The starting design is a 116-residue nanobody directed at a tetratricopeptide repeat protein from Flavobacterium sp. LM5. Structures and outcomes here are all computed, and nothing said about binding has been measured.

Target sequence: MIQKLKYLLLLFFANSFLLFSATQSIDSISIYQEWSNYNTKINNYSKSVHFAKKALKYSQLSKNIEAQIEQNFLVGKLYFDLKNFTEASAYFEQSLQLSLGKASDLEK

Starting design: EVQLQASGGGLVQAGGSLRLSCAASRSISSFAAVGWYRQAPGKQRELVASIAIDGDTYYPDSVKGRFAISRDNAENTVYLQMNSLKPEDTAVYYCNTRYSARNQFWGQGTQVTVSS

Predicted starting complex, target first:
């Protein structure tokens, strides 16, 4: 009796943990984009770049190709507005390469 | 639904300190960010402190070095330590939690009044 109850409770906690983890929705990309945008408005470019790169990091961790294309472009645009054309070009190129890889996959 | 209860406001002399608390009805470790905003009469609501899920903090320059945000995930509580208070810090302070920039929740405000 007690052994069966322990087993059922363990299965219940395991299933609840998996369902709880699967239903959580966290969008850290949007939070760091907002912090980056705010710092751009107040001309704090050091923090603006820092948070834009954090948003890019989370897009890469999510393995979402559309998000990675967008975040690379946004980091590139930020560097372009700052007249750092070397960095801007690198991020724009990465965004383009991801876009071309996605289009190539769809053509299969 | 997320419910947030802010407390700890009051009247304090310039140069003094206050600690605000915000208790959440859900685990705060499940939000992308938690933070504090303030609004003085006739002004727009402004961010004064935020802490992201990975522990990064953000402060505007007007409060940097004077205010410190922290959280206690076990108590589902977010804190704002306010030091070296100035009359311009007088405002209603609101806590905020967010799953994203657009999916967010606000607590009731707590009044902070700093007299000279």
């Amino acid at each position: 009796m007690i052994q069966k109850l322990k087993y059922l409770l363990l299965l219940f906690f395991a299933n609840s943990f998996l369902l709880f983890s699967a239903t959580q929705s966290i969008d850290s990309i949007s939070i760091y984009q907002e912090w980056s945008n705010y710092n751009t408005k107040i001309n704090n470019y050091s923090k603006s770049v820092h948070f834009a790169k954090k948003a890019l990091k989370y897009s890469q961790l999510s393995k979402n190709i559309e998000a990675q294309i967008e975040q690379n472009f946004l980091v590139g645009k930020l560097y372009f507005d700052l007249k750092n054309f070397t960095e801007a070009s690198a991020y724009f190129e990465q965004s383009l390469q991801l876009s071309l890889g996605k289009a190539s996959d769809l053509e299969k | 639904e997320v419910q947030l209860q802010a407390s700890g406001g009051g009247l304090v002399q310039a140069g003094g300190s206050l600690r605000l608390s915000c208790a959440a009805s859900r685990s705060i470790s499940s939000f992308a960010a938690v933070g504090w905003y303030r609004q003085a009469p006739g002004k727009q609501r402004e961010l004064v402190a935020s802490i992201a899920i990975d522990g990064d903090t953000y402060y505007p320059d007007s409060v940097k070095g004077r205010f410190a945000i922290s959280r206690d995930n076990a108590e589902n509580t977010v804190y704002l330590q306010m030091n070296s208070l100035k009359p311009e810090d007088t405002a209603v302070y609101y806590c905020n939690t967010r799953y994203s920039a657009r999916n967010q929740f606000w607590g009731q405000g707590t009044q902070v009044t700093v007299s000279s």

Residues are numbered sequentially along each chain, without an antibody numbering scheme. The nanobody sits on a mostly helical surface. Its CDR2 lies against the target's Tyr32, Trp35 and Tyr38, with binder Asp54 and Asp56 both pairing with target Lys54. CDR1 touches target Ile31, while CDR3 runs past target Asp27, Ser30, Ile31 and Glu34. Every substitution is made in the binder and judged against the baseline, the best design so far.

## Design 1: Asp56Glu

Asp56 in CDR2 hydrogen-bonds to target Tyr32 and forms a salt bridge with target Lys54. The predicted verdict on Asp56Glu is strongly stabilizing for binding, and it becomes the baseline. Glutamate keeps the salt bridge, hydrogen-bonds to target His50 instead, and packs against target Tyr32, His50 and Phe51. The extra methylene probably lets the same charge reach further while adding contact with the rings.

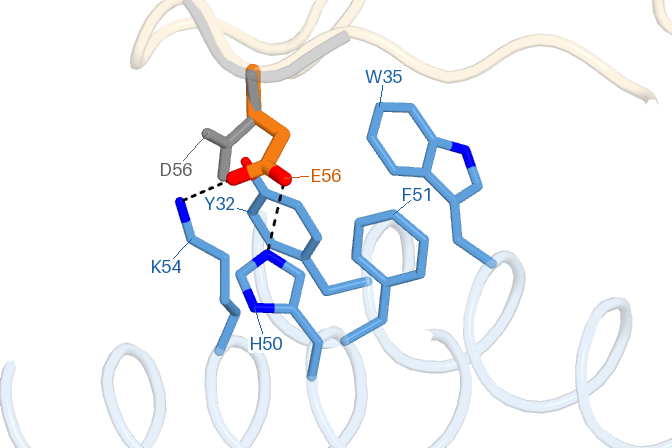
Asp56Glu near target Tyr32, His50, Phe51 and Lys54, with the old side chain gray, the new one orange and target residues blue. Only one of the repeated predictions is pictured each time, with dashes for its possible hydrogen bonds; the description keeps to bonds found in a majority of the models.

## Design 2: Tyr99Lys

Tyr99 in CDR3 shares a backbone-to-backbone hydrogen bond with target Asp27. Tyr99Lys is predicted to be an affinity-reducing change. That bond disappears, lysine only grazes target Thr23 and Asp27, and binder Ser100 also loses contact with Asp27. The tyrosine may help hold the loop where its backbone can pair with the target.

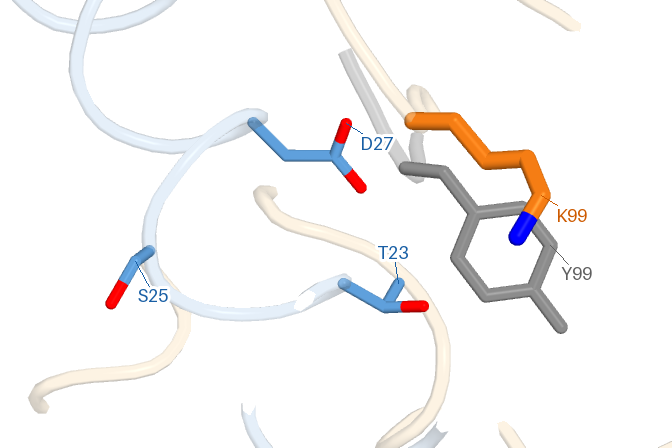
Tyr99Lys beside target Thr23, Ser25 and Asp27.

## Design 3: Glu56Leu

Glu56 rests against the target's Tyr32, His50 and Phe51, bonding to His50 and Lys54. Glu56Leu renders the binder far less potent in the prediction. No reliable pose emerges, so there are no new contacts to read. Leucine can form neither a salt bridge nor a side-chain hydrogen bond, which suggests that hydrophobic packing alone is insufficient here.

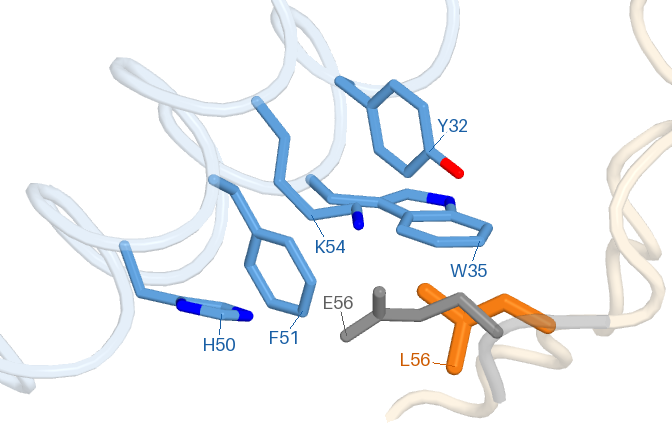
Glu56Leu among target Tyr32, His50, Phe51 and Lys54.

## Design 4: Ser50Leu

Ser50 in CDR2 lies against target Trp35. In the Ser50Leu variant, the modelled bond with the target is much weaker than in the baseline. The complex has no dependable pose. A plausible reading is that the tryptophan leaves too little room for a large branched side chain.

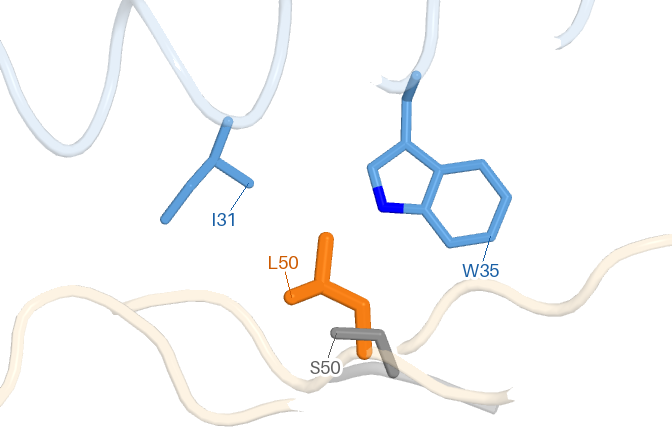
Ser50Leu beside target Ile31 and Trp35.

## Design 5: Arg98Lys

Arg98 in CDR3 contacts target Ile31 and forms a salt bridge with target Glu34. Adding Arg98Lys is expected to make binding tighter, and it is carried forward. Lysine keeps both interactions, while binder Glu56 shifts its packing from target His50 to Lys54. The slimmer cation may fit more easily, but the contacts offer no clear explanation.

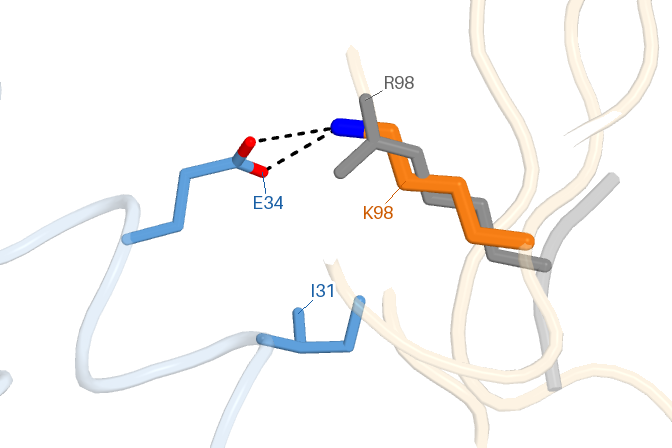
Arg98Lys beside target Ile31 and Glu34.

## Design 6: Ala101His

Ala101 in CDR3 touches target Ser30 and Glu34, and makes a backbone hydrogen bond with Ser30. Predicted affinity for the Ala101His variant goes down. Histidine retains these contacts. Elsewhere, binder Ala52 leaves target Tyr32, while binder Tyr58 and Asp61 gain polar contacts with target Asn39 and Lys47, respectively. The bulky ring may nudge the binder, though nothing local accounts for the decline.

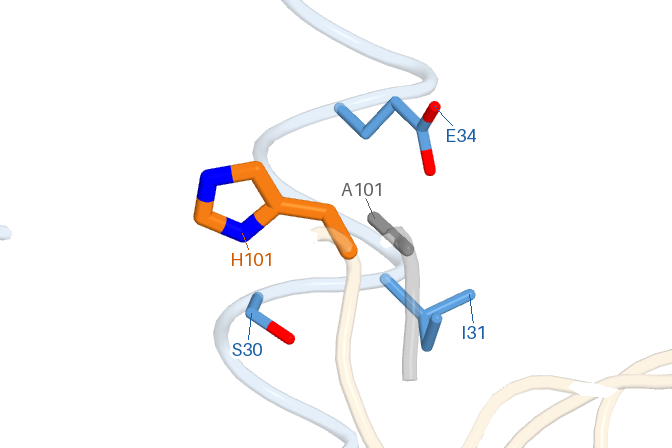
Ala101His beside target Ser30, Ile31 and Glu34.

## Design 7: Tyr58Asp

The binder's Tyr58, in CDR2, covers target Trp35, Tyr38, Asn39 and Phe51. The computed verdict on Tyr58Asp is strongly destabilizing for binding. The pose shifts, with aspartate bonding to target Tyr32 and Lys54 and leaving Tyr38. Binder Ala32 and Ala33 lose target Ile31, and binder Ala52 loses target Trp35. A charge probably suits this aromatic patch poorly, and its new polar partners do not appear to repay the lost packing.

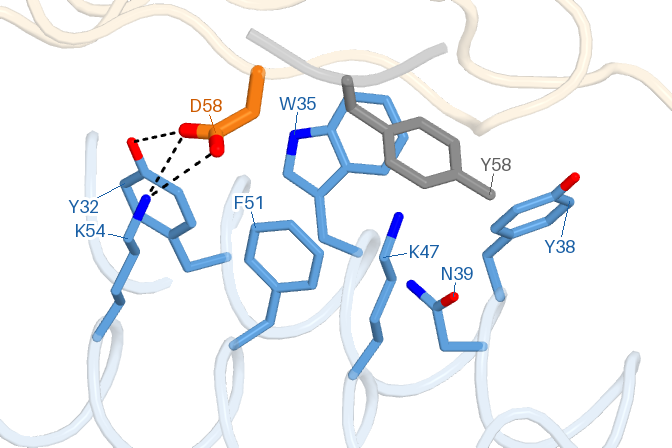
Tyr58Asp with target Tyr32, Trp35, Tyr38, Phe51 and Lys54.

## Design 8: Ala32Val

Ala32 in CDR1 sits against target Ile31. Ala32Val is predicted to be a sharply affinity-reducing change. The variant settles into no convincing pose. Valine adds only two methyl groups, so the fit here is probably already tight.

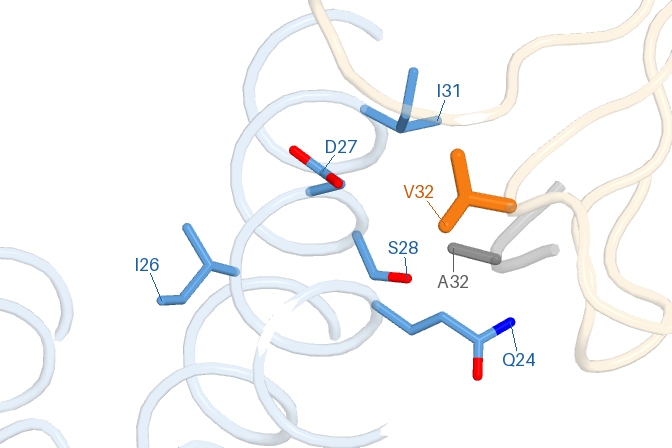
Ala32Val near target Asp27, Ser28 and Ile31.

## Design 9: Asp54Glu

Asp54 in CDR2 hydrogen-bonds to the target's Tyr32 and Tyr58, packs against that Tyr32, and pairs with target Lys54. Asp54Glu renders the binder neither more nor less potent in the model, so the baseline stays. Glutamate hydrogen-bonds to target Ser28 and Tyr32 and rests against both tyrosines, without the salt bridge. That bridge seems replaceable when other polar contacts are available.

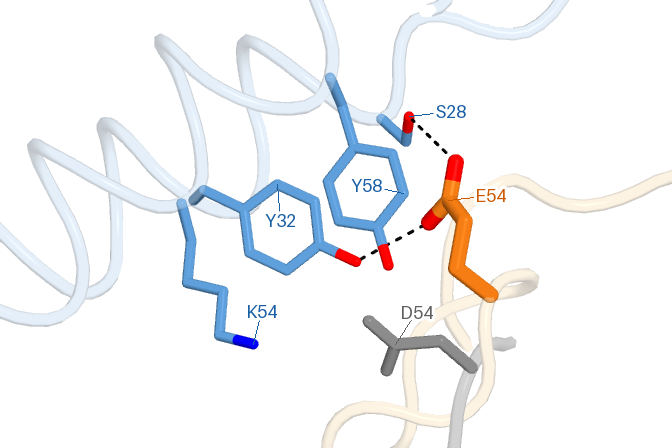
Asp54Glu among target Ser28, Tyr32, Lys54 and Tyr58.

## Design 10: Asn103Gly

Asn103 in CDR3 only brushes target Gln24. In the Asn103Gly variant, the predicted bond with the target is far weaker than in the baseline. Glycine makes no lasting target contact, and binder Ser100 comes away from target Asp27. So little direct contact can hardly explain the loss, and a more flexible CDR3 is a possible cause.

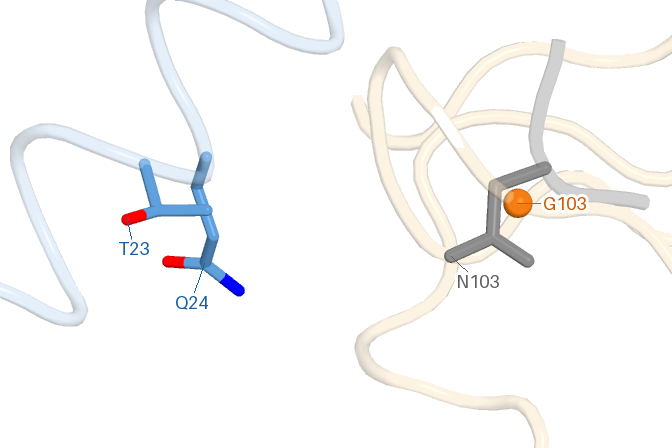
Asn103Gly near target Thr23 and Gln24.

## Design 11: Ser50Leu

Ser50 still contacts target Trp35 in the baseline that now carries Lys98. Adding Ser50Leu to this binder is expected to make binding much weaker. Once again no trustworthy pose is found. The same result in two backgrounds supports the idea that space beside the tryptophan is limited.

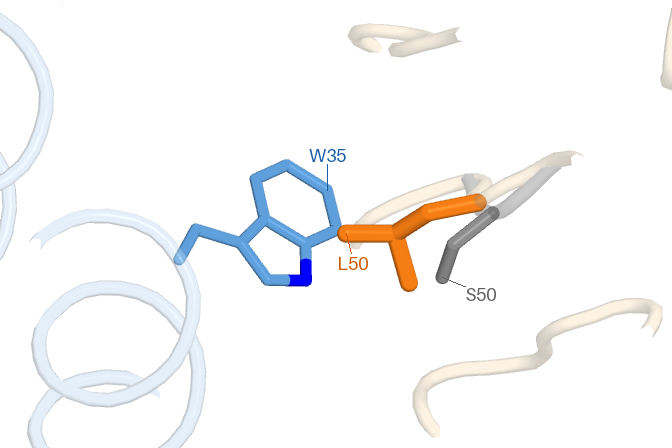
Ser50Leu beside target Trp35, with the variant laid onto the earlier design's pose.

## Design 12: Ala33Val

Ala33 in CDR1 also rests on target Ile31. Predicted affinity for the Ala33Val variant goes down steeply. Its placement on the target is too uncertain to give contacts. As at the neighbouring position, branching probably crowds a close approach to the helix or distorts the loop.

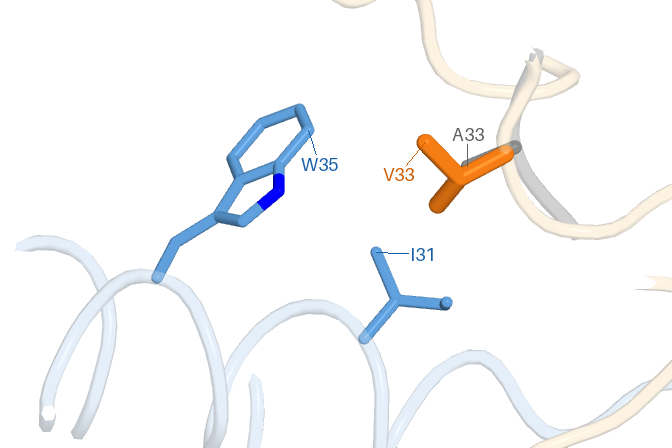
Ala33Val near target Ile31 and Trp35, with the variant laid onto the earlier design's pose.

## Design 13: Asp54Tyr

Binder Asp54 bonds to the target's Tyr32, Tyr58 and Lys54. The predicted verdict on Asp54Tyr is strongly destabilizing for binding. The new ring touches only target Tyr58 and makes none of those bonds. Binder Ala52 loses target Tyr32 and Trp35, and binder Glu56 loses Tyr32 as well. The ring is probably too large to present its hydroxyl usefully and displaces CDR2.

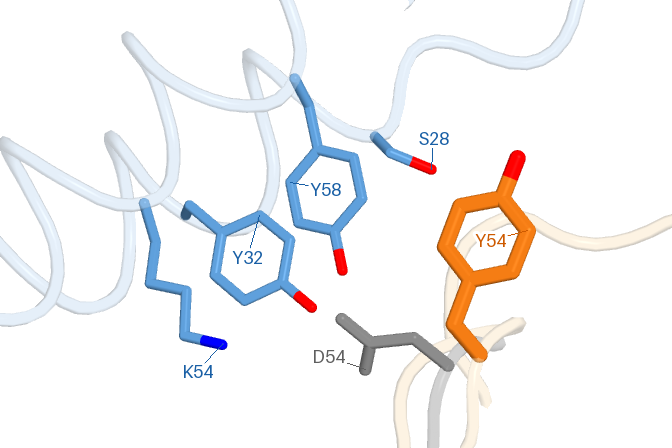
Asp54Tyr among target Ser28, Tyr32, Lys54 and Tyr58.

## Design 14: Asp54Val

The same Asp54, with its hydrogen bonds to the two target tyrosines, is here exchanged for valine. Asp54Val is computed to be a severely affinity-reducing change. Valine scarcely reaches either tyrosine. Binder Glu56 now hydrogen-bonds to target Tyr32 but gives up His50 and Phe51. Without a polar tip at position 54, the surrounding network apparently rearranges for the worse.

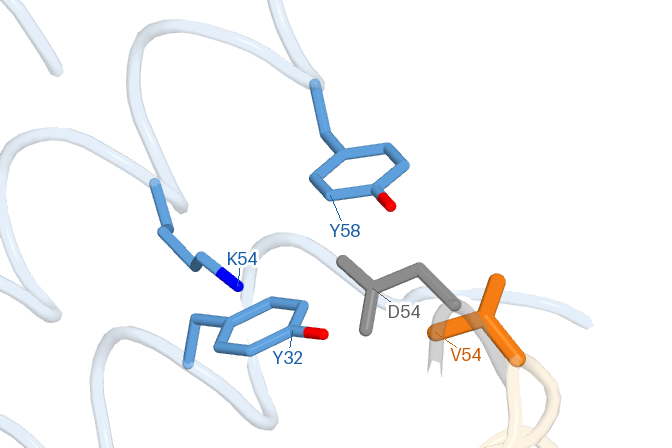
Asp54Val near target Tyr32, Lys54 and Tyr58.

## Design 15: Tyr58Leu

Binder Tyr58 spans target Trp35, Tyr38, Asn39 and Phe51. Tyr58Leu renders the binder more potent in the prediction, and it joins the baseline. Leucine contacts just Trp35 and Tyr38, so the gain does not come from touching more residues. Taken with the aspartate result, this suggests the two rings favor a compact hydrophobic partner.

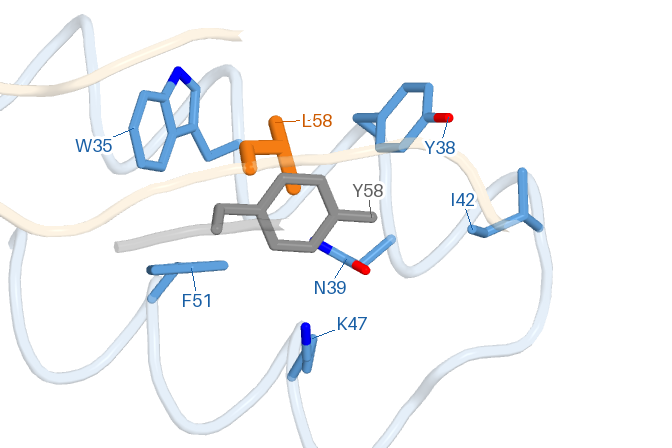
Tyr58Leu with target Trp35, Tyr38, Asn39 and Phe51.

## Design 16: Asp54Gln

In the new baseline, Asp54 keeps its bonds to the target's Tyr32, Tyr58 and Lys54. In the Asp54Gln variant, the modelled bond with the target is about as strong as in the baseline, which is retained. Glutamine behaves like glutamate, hydrogen-bonding to target Ser28 and Tyr32 and lying against both tyrosines. Across all the variants here, a side-chain hydrogen bond to Tyr32 seems to matter more than charge.

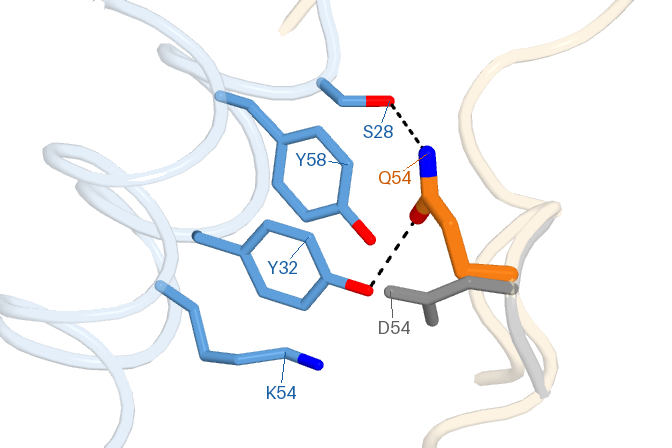
Asp54Gln among target Ser28, Tyr32, Lys54 and Tyr58.

## Design 17: Ser100Ile

Ser100 in CDR3 lies against target Asp27. Adding Ser100Ile is expected to make binding far weaker. Isoleucine touches target Thr23 and gains a backbone hydrogen bond with Asp27. However, binder Tyr99 and Ala101 lose their backbone bonds to target Asp27 and Ser30, and binder Ala32 leaves target Ile31. The bulkier residue seems to push CDR3 out of register.

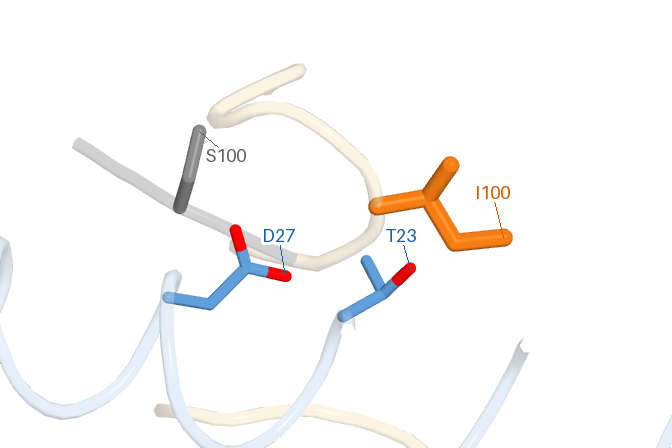
Ser100Ile near target Thr23 and Asp27, with the old binder laid onto the new pose.

## Design 18: Ala101Asp

Ala101 contacts target Ser30 and Glu34, with a backbone hydrogen bond to Ser30. Predicted affinity for the Ala101Asp variant stays about the same, and alanine is kept. Aspartate preserves those contacts and adds another hydrogen bond to Ser30. Its proximity to the like-charged Glu34 may offset that gain.

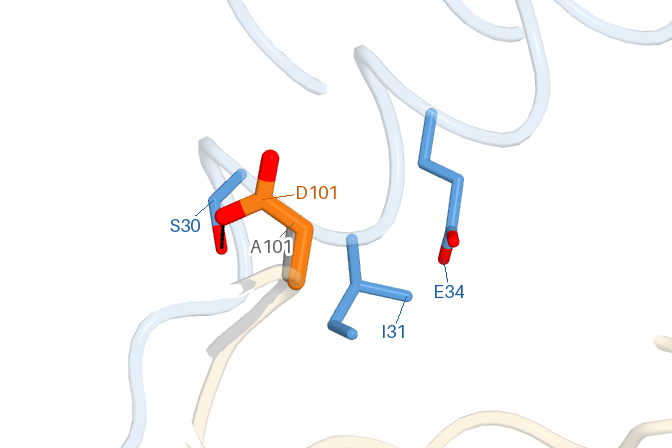
Ala101Asp beside target Ser30, Ile31 and Glu34.

## Final design and target preferences

The best design is Asp56Glu + Tyr58Leu + Arg98Lys, reached in design 15. It is predicted to bind far better than the start, with a confidently modelled interface.

Final sequence: EVQLQASGGGLVQAGGSLRLSCAASRSISSFAAVGWYRQAPGKQRELVASIAIDGETLYPDSVKGRFAISRDNAENTVYLQMNSLKPEDTAVYYCNTKYSARNQFWGQGTQVTVSS

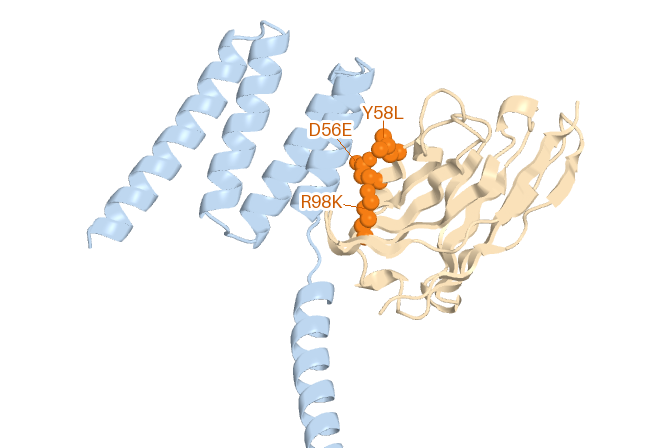
The whole final complex, with the target pale blue, the binder pale orange and the side chains that differ from the start as orange spheres.

In CDR2, the predictions favor glutamate at binder position 56, reaching target His50 and Lys54, and leucine at 58, against target Trp35 and Tyr38. Binder position 54 accepts aspartate, glutamate or glutamine, each able to hydrogen-bond to target Tyr32. In CDR3, they favor lysine at 98, paired with target Glu34, and retaining Tyr99, Ser100 and Asn103 in a loop whose backbone bonds to target Asp27 and Ser30. Position 101 tolerates alanine or aspartate better than histidine.

The predictions also favor small side chains where the chains meet closely: binder Ala32 and Ala33 against target Ile31, and binder Ser50 against target Trp35. They argue against branched replacements at those positions or at 100, hydrophobic residues at 54 or 56, an acid at 58, lysine at 99 and glycine at 103.